# Mutational analysis of a nanobody designed against ribonuclease VapC

The target is the bacterial ribonuclease VapC: MTRVVVDTSAWSLALRRRRPQPSSPIVQKLAALLGDGPPIVLLGIIVQELLQGLRSPGQFKRVLQALAPFPLLEPTREDYIEAARLRNTCAANGIQAGTIDCLIATLCLRRDCLLLTADADFEAIARHTPLRLL

The starting nanobody, numbered sequentially along its chain, is: QVQLQESGGGSVQAGGSLRLSCVASGSFIEFFTYDWYRQAPGKQRELVAGIDFNGDTKYGDFVKGRFTISRDNAKNTVYLQMDSLKPEDTAVYYCAAGLRNRYRPSDDYWGHGTQVTVSS

Modelled complex:
């Protein structure tokens, strides 16, 4: 069963309490996944990014608890090497793709996951790779 | 900008073996699906074998375990090992490649072909 990685940008839209955007296509897609959709998996860097921006201990605990049901995919040494290769190839071709974006994309490619994201940088990667965006 | 160059064709007696090579150059080629096709005179081009970026393979029905496709990403090279060759395997063999995503669903790039001739 194909798994879905949800990146920081998509989680942030769904979990924010101020200026909620329930009509956002990304938020609606995430809600469908949480219902009867394919299983969601987390990456460690996404967990870190979500939590490190939270200033209140209460909000930190609330987000941590919301993420608790989802299993974590851990990168291997080879995943990091291939993420570096992807970033170098993108840079050589004028594609702006950061270190974290290339790691996320590489993990999705190598583990055959779909990616749900609000970050437009992944469209450029998806045009040049088999990366599948939800 | 993507280029594919085949080599390894030639003449061999029935029952013999050949190994074809396809060297790729260009950007993002590690993510391509690579296919070998063949075309005999007067016949339509037909799929021999394919290999995707994850290494998953497929074969045409006529292969019946005689051929093996493989890839070496460090050398940007795809191989077709052809064993137990028959006269009906005589054809020009082409390497083809492309991304298999929603933007580019088919092979976009083709080599010039390499001749394989199998005599009885």
């Amino acid at each position: 069963m194909t798994r879905v990685v949800v990146d920081t940008s998509a989680w942030s839209l769904a979990l924010r309490r101020r200026r909620p955007q329930p009509s956002s296509p990304i938020v609606q897609k995430l809600a469908a996944l949480l219902g009867d959709g394919p299983p969601i998996v987390l990456l460690g860097i996404i967990v870190q990014e979500l939590l490190q921006g939270l200033r209140s201990p209460g909000q930190f605990k609330r987000v941590l608890q919301a993420l608790a049901p989802f299993p974590l995919l851990e990168p291997t040494r080879e995943d990091y090497i291939e993420a570096a290769r992807l970033r170098n190839t993108c840079a050589a071709n004028g594609i702006q793709a950061g270190t974290i974006d290339c790691l996320i994309a590489t993990l999705c490619l190598r583990r055959d996951c779909l990616l749900l994201t609000a970050d437009a940088d992944f469209e450029a990667i998806a045009r040049h790779t088999p990366l599948r965006l939800l | 900008q993507v280029q594919l160059q085949e080599s390894g064709g030639g003449s061999v007696q029935a029952g013999g073996s050949l190994r074809l090579s396809c060297v790729a150059s260009g950007s993002f080629i590690e993510f391509f699906t690579y296919d070998w096709y063949r075309q005999a005179p007067g016949k339509q081009r037909e799929l021999v074998a394919g290999i995707d970026f994850n290494g998953d393979t497929k074969y045409g029905d006529f292969v019946k375990g005689r051929f093996t496709i493989s890839r070496d990403n460090a050398k940007n090279t795809v191989y077709l090992q052809m064993d137990s060759l028959k006269p009906e395997d005589t054809a020009v063999y082409y390497c083809a490649a492309g991304l298999r995503n929603r933007y580019r669903p088919s092979d976009d790039y083709w080599g010039h072909g390499t001749q394989v001739t199998v005599s009885s």

All structures and binding effects described here come from computation rather than measurement.

## 1. Asn101→Pro

Asn101→Pro, in the nanobody's CDR3 loop, is predicted to weaken binding to the target. Asn101 hydrogen-bonds to the target backbone at Ala126 and Thr129, whereas proline has no donor group and makes no stable contact. Binder Leu99 gains packing against target Pro130, but binder Tyr103 loses its hydrogen bond to target Glu123. The starting design remains the parent.

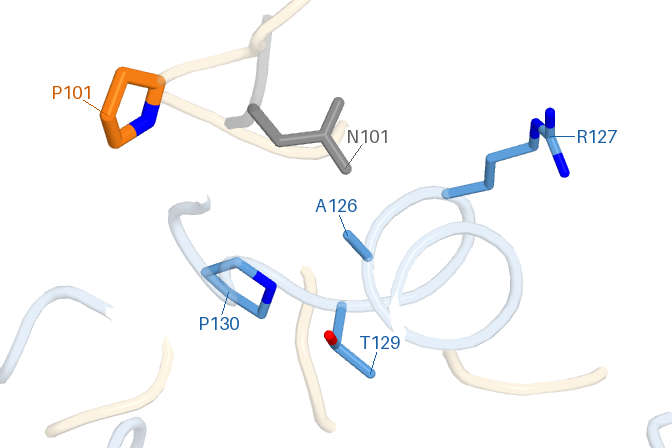
Asn101→Pro near target Ala126, Arg127, Thr129 and Pro130, with the old side chain in gray, the new one in orange and target residues in blue. Here and below, any dashes link polar atoms that lie close in one sampled model; the text counts only contacts that most of the models share.

## 2. Asn54→Ile

Versus the parent, the CDR2 mutant Asn54→Ile is predicted to bind about equally well. Asparagine and isoleucine each only graze target Leu109, so the added hydrophobic surface probably finds little to bury itself against. The mutation is not retained.

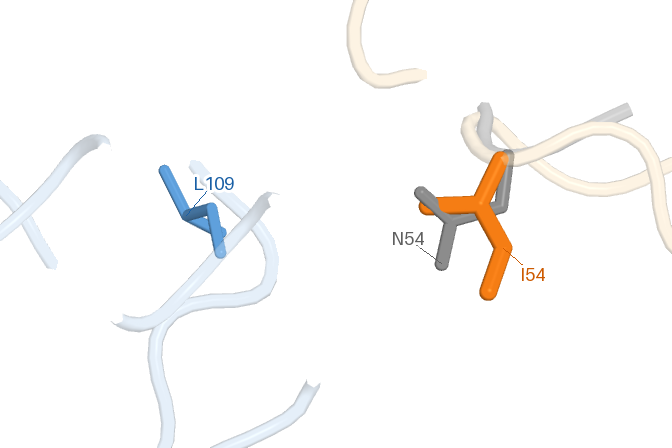
Asn54→Ile beside target Leu109.

## 3. Phe31→Lys

In the predictions, Phe31→Lys in CDR1 appears to compromise binding severely. The parent's ring rests on a largely nonpolar target patch formed by Leu86, Leu109, Thr129 and Pro130. The mutant cannot be placed reliably on the target, plausibly because this patch offers no partner for a buried charge. Phe31 stays.

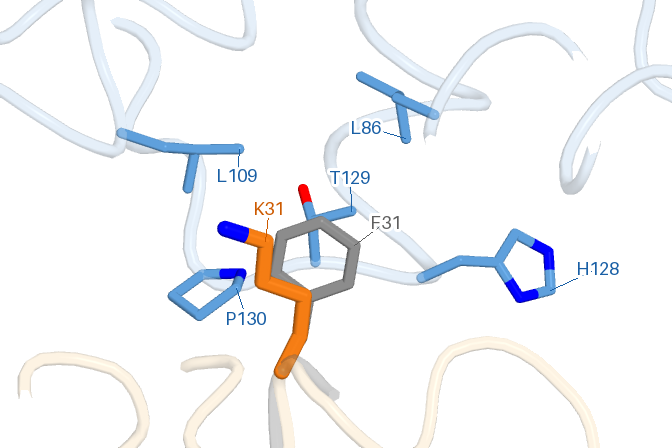
Phe31→Lys laid onto the parent's pose, with target Leu86, Leu109, Thr129 and Pro130.

## 4. Phe28→Pro

Phe28→Pro, also in CDR1, is expected to weaken binding greatly. Phe28 lies against Thr89, Cys90 and Asn93 of a target helix and also reaches target Ile95 and His128. No dependable binding mode emerges for the mutant, which is discarded. Proline probably cannot cover the same surface and may also distort the loop.

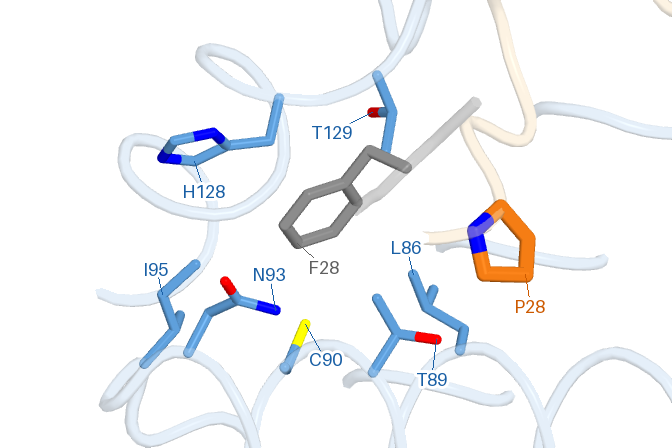
Phe28→Pro superimposed on the parent's pose, with target Thr89, Cys90, Asn93, Ile95 and His128.

## 5. Asn101→Phe

Compared with the parent, Asn101→Phe is computed to bind far worse. An amide that bonds to the target backbone at Ala126 and Thr129 gives way to a bulky ring incapable of such bonds. The mutant's position on the target is uncertain, so lost bonding and crowding are only possible explanations. Asn101 is kept.

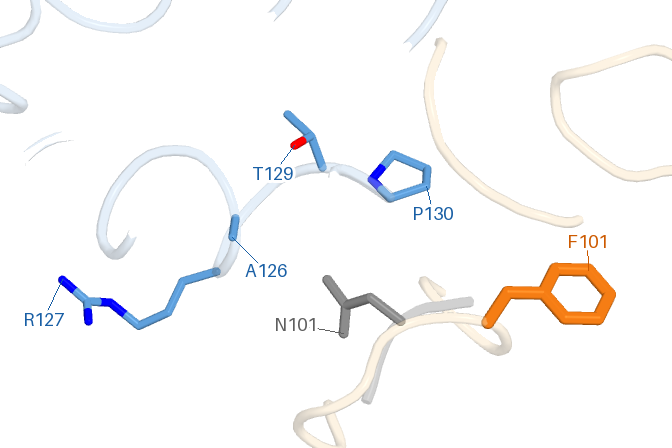
Asn101→Phe with target Ala126, Arg127, Thr129 and Pro130.

## 6. Phe31→Tyr

As modelled, Phe31→Tyr appears to boost binding. Tyrosine packs against the same target residues as phenylalanine: Leu86, Leu109, Thr129 and Pro130. The aromatic fit is preserved, but no hydrogen bond is seen for the added hydroxyl, so the contacts do not explain the gain. This mutant becomes the parent.

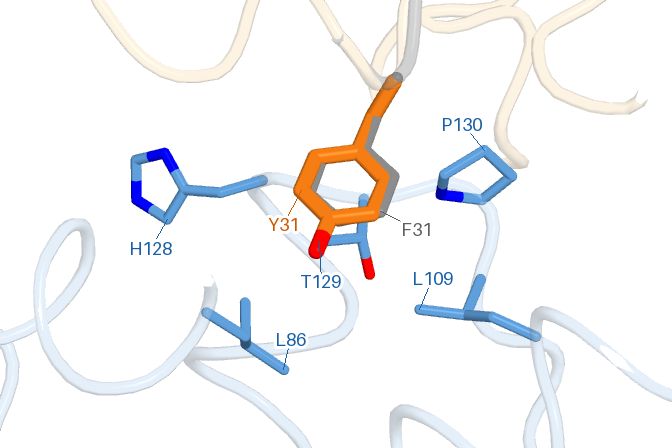
Phe31→Tyr among target Leu86, Leu109, Thr129 and Pro130.

## 7. Tyr103→Ser

Tyr103→Ser in CDR3 weakens predicted binding to the target. Tyr103 hydrogen-bonds to target Glu123 and lies along Ala126 and Arg127 in a target helix. Serine also has a hydroxyl but seems too short to reach, and it holds no lasting contact. Binder Asn101 also loses its bond to the backbone of target Ala126. The parent is unchanged.

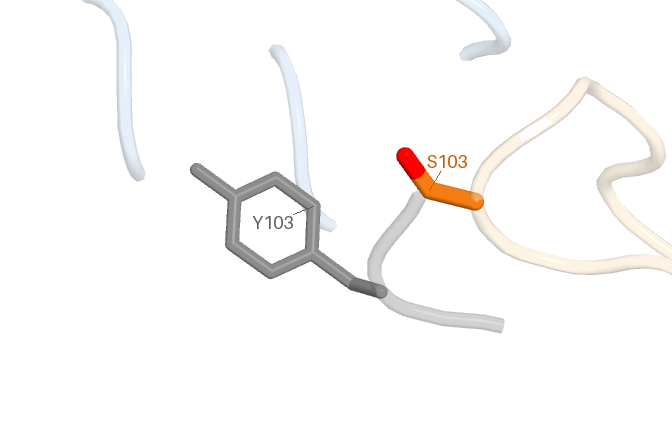
Tyr103→Ser with the parent laid onto the mutant's pose and no target residue near enough to be drawn.

## 8. Tyr31→Asn

Relative to the parent, Tyr31→Asn is predicted to bind much worse. The mutation removes the ring that covers target Leu86, Leu109, Thr129 and Pro130, and the complex can no longer be modelled with confidence. A small polar amide is presumably a poor match for this hydrophobic surface. Tyr31 is retained.

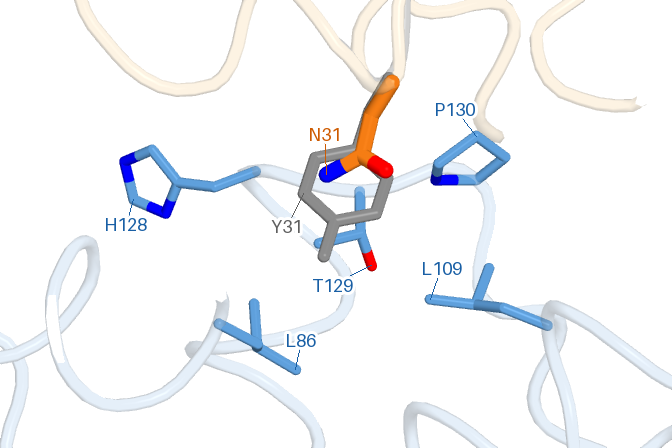
Tyr31→Asn with target Leu86, Leu109, Thr129 and Pro130.

## 9. Leu99→Arg

By computation, Leu99→Arg in CDR3 appears to impair binding sharply. Leucine packs against target His128 and Thr129. Arginine keeps those contacts and adds packing and a backbone hydrogen bond at target Arg127, so the contacts alone do not account for the loss. Partly burying a positive charge near that target arginine may cost more than the bond returns. Leu99 stays.

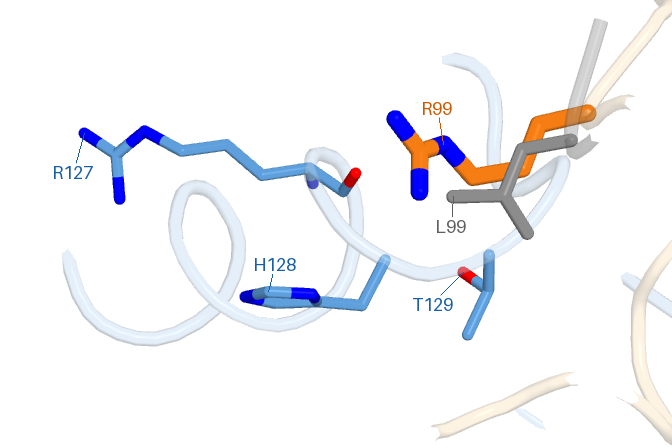
Leu99→Arg beside target Arg127, His128 and Thr129.

## 10. Asn101→Ser

Asn101→Ser is predicted to weaken binding by a large margin. In the current parent, Asn101 hydrogen-bonds to the target backbone at Ala126, Arg127 and Thr129. Serine merely brushes target Ala126, Thr129 and Pro130, although binder Leu99 gains packing against that proline. Polarity alone seems insufficient, and the site probably requires the reach and geometry of the asparagine amide. The mutation is dropped.

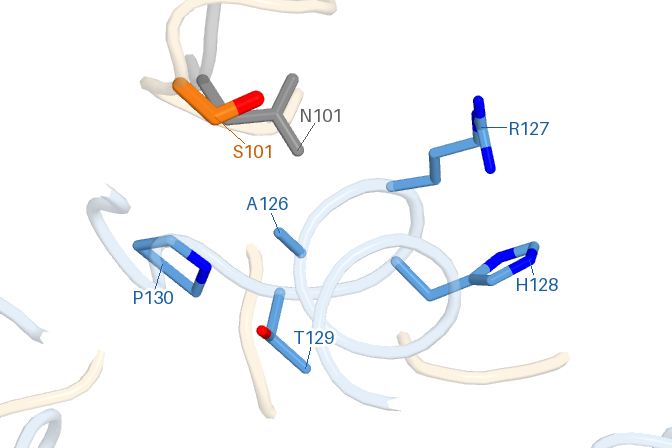
Asn101→Ser alongside the target segment from Ala126 to Pro130.

## 11. Phe53→Met

Versus the parent, the CDR2 mutant Phe53→Met is expected to bind better. Methionine retains the packing against target Leu109 and Pro130, and neighbouring binder Asn54 now rests against target Arg110. A flexible hydrophobic chain may let the loop settle more closely than a rigid ring allows. Met53 is carried forward with Tyr31.

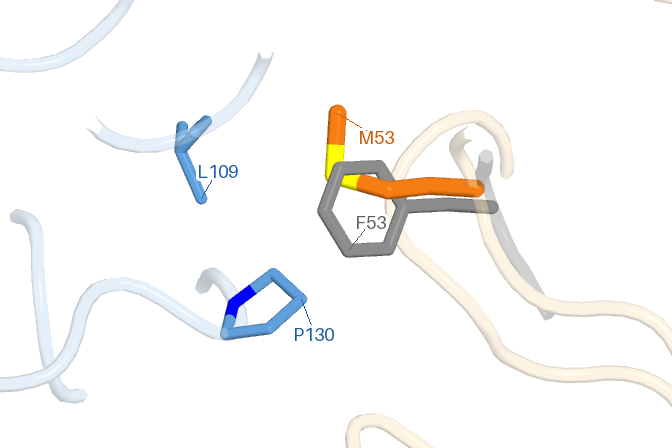
Phe53→Met with target Leu109 and Pro130.

## 12. Tyr31→Trp

In the model, Tyr31→Trp appears to compromise binding heavily. Tryptophan still contacts target Leu109, Thr129 and Pro130 but gives up Leu86. Binder Asn54 also loses its hydrogen bond to the backbone of target Leu109 and its packing against target Arg110. The indole is probably too large for the site, disturbing CDR2 as well. The parent keeps Tyr31.

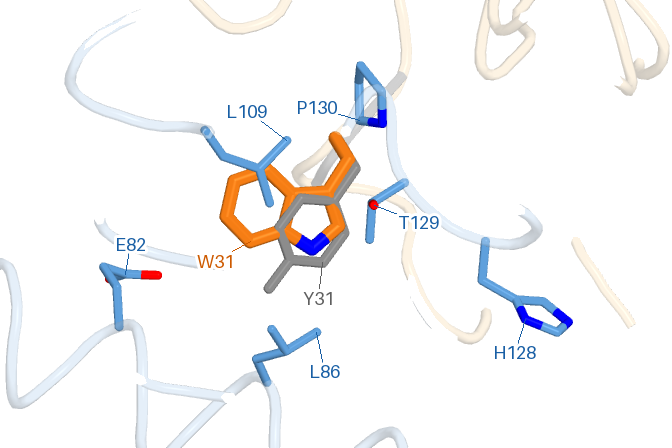
Tyr31→Trp among target Glu82, Leu86, Leu109, Thr129 and Pro130.

## 13. Glu30→Arg

Glu30→Arg in CDR1 is predicted to strengthen binding to the target. Glutamate makes only glancing contact with target Thr89, whereas arginine forms a salt bridge with Glu82 and packs against Arg85 on the target helix. This brings it close to the positive charge of Arg85, but the salt bridge and packing apparently outweigh the repulsion. Arg30 joins Tyr31 and Met53 in the parent.

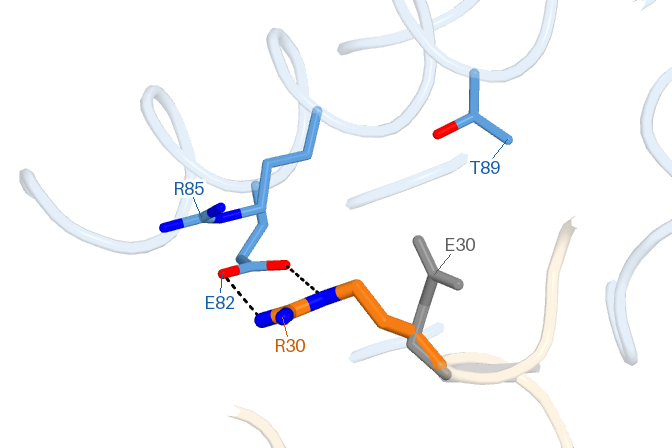
Glu30→Arg with target Glu82, Arg85 and Thr89.

## 14. Asn54→Arg

Against the parent, Asn54→Arg is computed to bind about as well. Like asparagine, arginine hydrogen-bonds to the backbone of target Leu109 and packs against target Arg110, and it adds packing and a salt bridge with target Asp112. The cost of desolvating and ordering a long charged side chain may cancel that benefit. Asn54 remains.

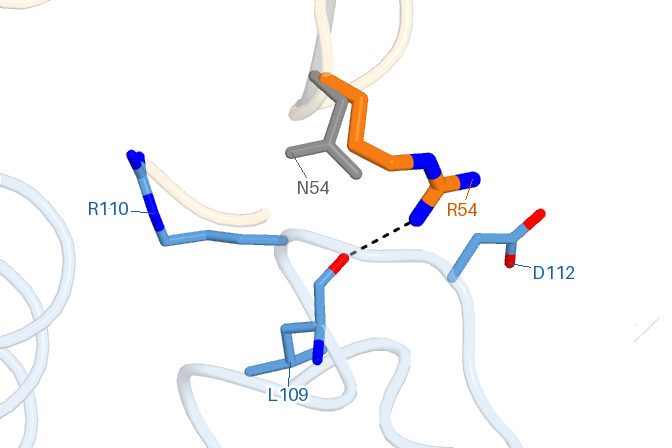
Asn54→Arg beside target Leu109, Arg110 and Asp112.

## 15. Ser27→Asn

According to the predictions, Ser27→Asn in CDR1 appears to reduce binding. Either side chain hydrogen-bonds to target Asn93, and asparagine also packs against it. No contact is lost, which leaves the decline unexplained. The parent retains the smaller serine.

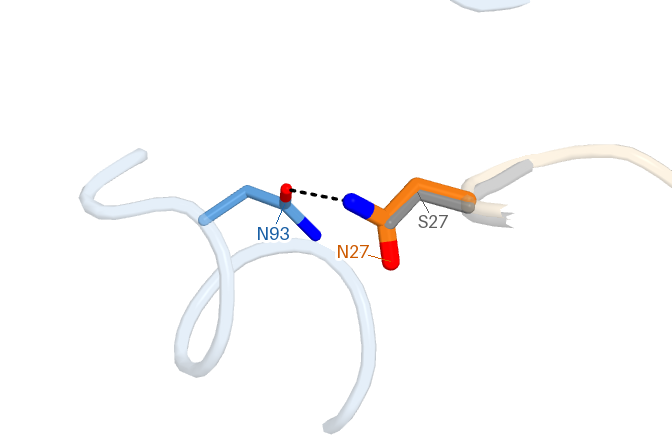
Ser27→Asn next to target Asn93.

## 16. Tyr103→Ala

Tyr103→Ala is expected to weaken binding to the target. The methyl group replaces neither the hydrogen bond to target Glu123 nor the packing against target Ala126 and Arg127. Binder Tyr31 also loses contact with target Pro130, and binder Asn101 no longer bonds to the backbone of target Arg127. Tyr103 may therefore help to steady the wider interface, and it is kept.

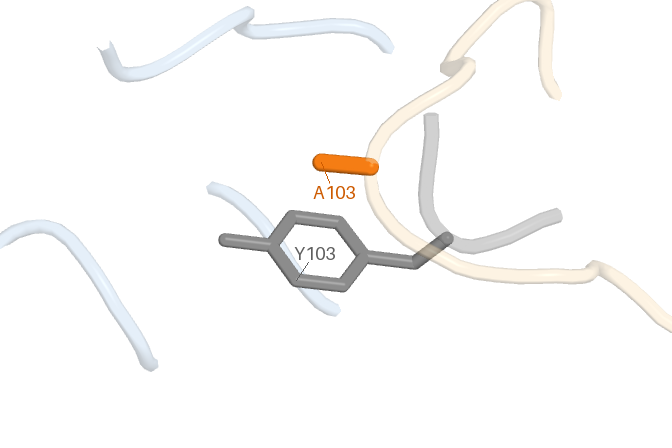
Tyr103→Ala with the parent superimposed on the mutant's pose, where no target residue is close enough to appear.

## 17. Leu99→Arg

Versus a parent that now includes Arg30 and Met53, Leu99→Arg is again predicted to bind far worse. Leucine's packing against target His128 and Thr129 gives way to faint contact with Thr129 and Pro130, and the nanobody shifts on the target.

In the new position, binder Phe28 gains packing against target Leu86 and Thr129, and binder Tyr31 hydrogen-bonds to the Leu86 backbone. However, binder Tyr31 and Met53 lose contact with target Pro130, and binder Asn54 loses its bond to the backbone of target Leu109. A long charged side chain seems poorly tolerated here in either background, and Leu99 stays.

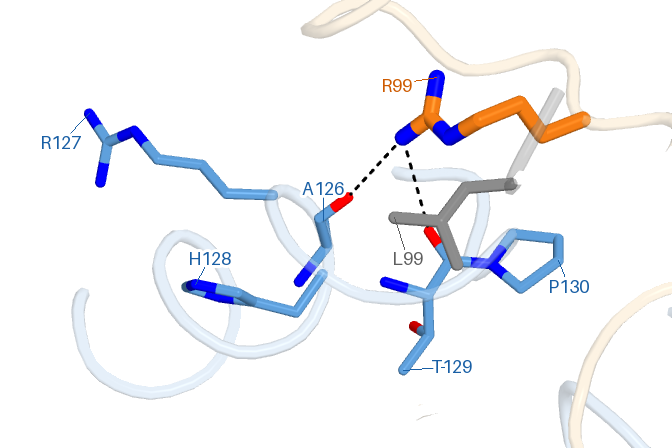
Leu99→Arg alongside target residues Ala126 to Pro130.

## 18. Tyr103→Arg

As computed, Tyr103→Arg appears to compromise binding. Arginine could in principle pair with target Glu123, but it makes no persistent contact, and tyrosine's hydrogen bond and packing disappear. Binder Asn101 loses its backbone bonds to target Ala126 and Arg127, and binder Tyr31 loses contact with target Pro130. Length and charge apparently cannot substitute for the phenol ring, and the mutation is not retained.

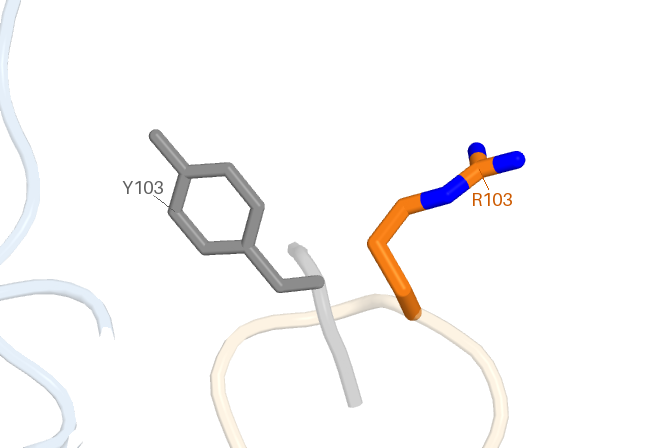
Tyr103→Arg with the parent laid onto the mutant's pose and no target residue within drawing range.

## Final design and interface requirements

The best design is Glu30→Arg/Phe31→Tyr/Phe53→Met. It is predicted to bind far better than the starting nanobody, and its interface is modelled with confidence.

Its sequence is: QVQLQESGGGSVQAGGSLRLSCVASGSFIRYFTYDWYRQAPGKQRELVAGIDMNGDTKYGDFVKGRFTISRDNAKNTVYLQMDSLKPEDTAVYYCAAGLRNRYRPSDDYWGHGTQVTVSS

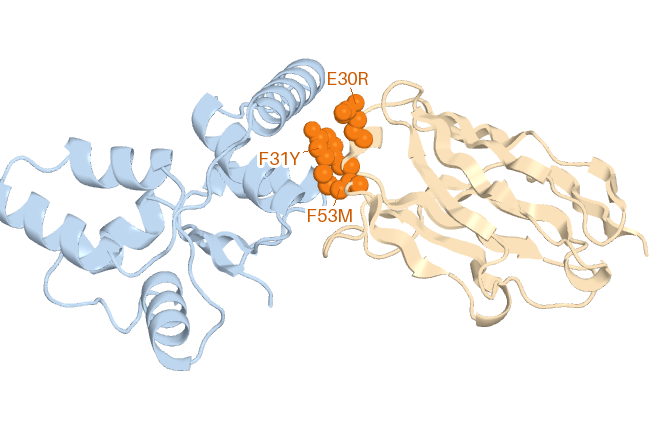
The final complex, with the target in pale blue, the nanobody in pale orange and the side chains of Glu30→Arg/Phe31→Tyr/Phe53→Met as orange spheres.

The predictions favor a hydrophobic core of closely matched side chains. Binder Phe28 covers the target surface around Thr89, Cys90 and Ile95, while binder Leu99 sits against target His128 and Thr129. Binder position 31 calls for a single aromatic ring, preferably tyrosine, over target Leu86, Leu109, Thr129 and Pro130. At binder position 53, which shares part of that patch, methionine is preferred to phenylalanine.

Around this core, the predictions favor specific polar partners. Binder Asn101 bonds to the target backbone at Ala126, Arg127 and Thr129, and binder Tyr103 combines ring packing with a hydrogen bond to target Glu123. Binder Arg30 pairs with target Glu82, and serine suits binder position 27, opposite target Asn93, better than asparagine does. Binder position 54 is permissive, accepting isoleucine or arginine with little change.

The changes to avoid most, judging by predicted binding, are proline at binder position 28, lysine, asparagine or tryptophan at 31, arginine at 99, and phenylalanine or serine at 101. Proline at 101 and serine, alanine or arginine at 103 carry smaller but clear penalties. Added contacts alone are an unreliable guide, since those gained by mutating binder positions 27, 54 and 99 bring no predicted improvement.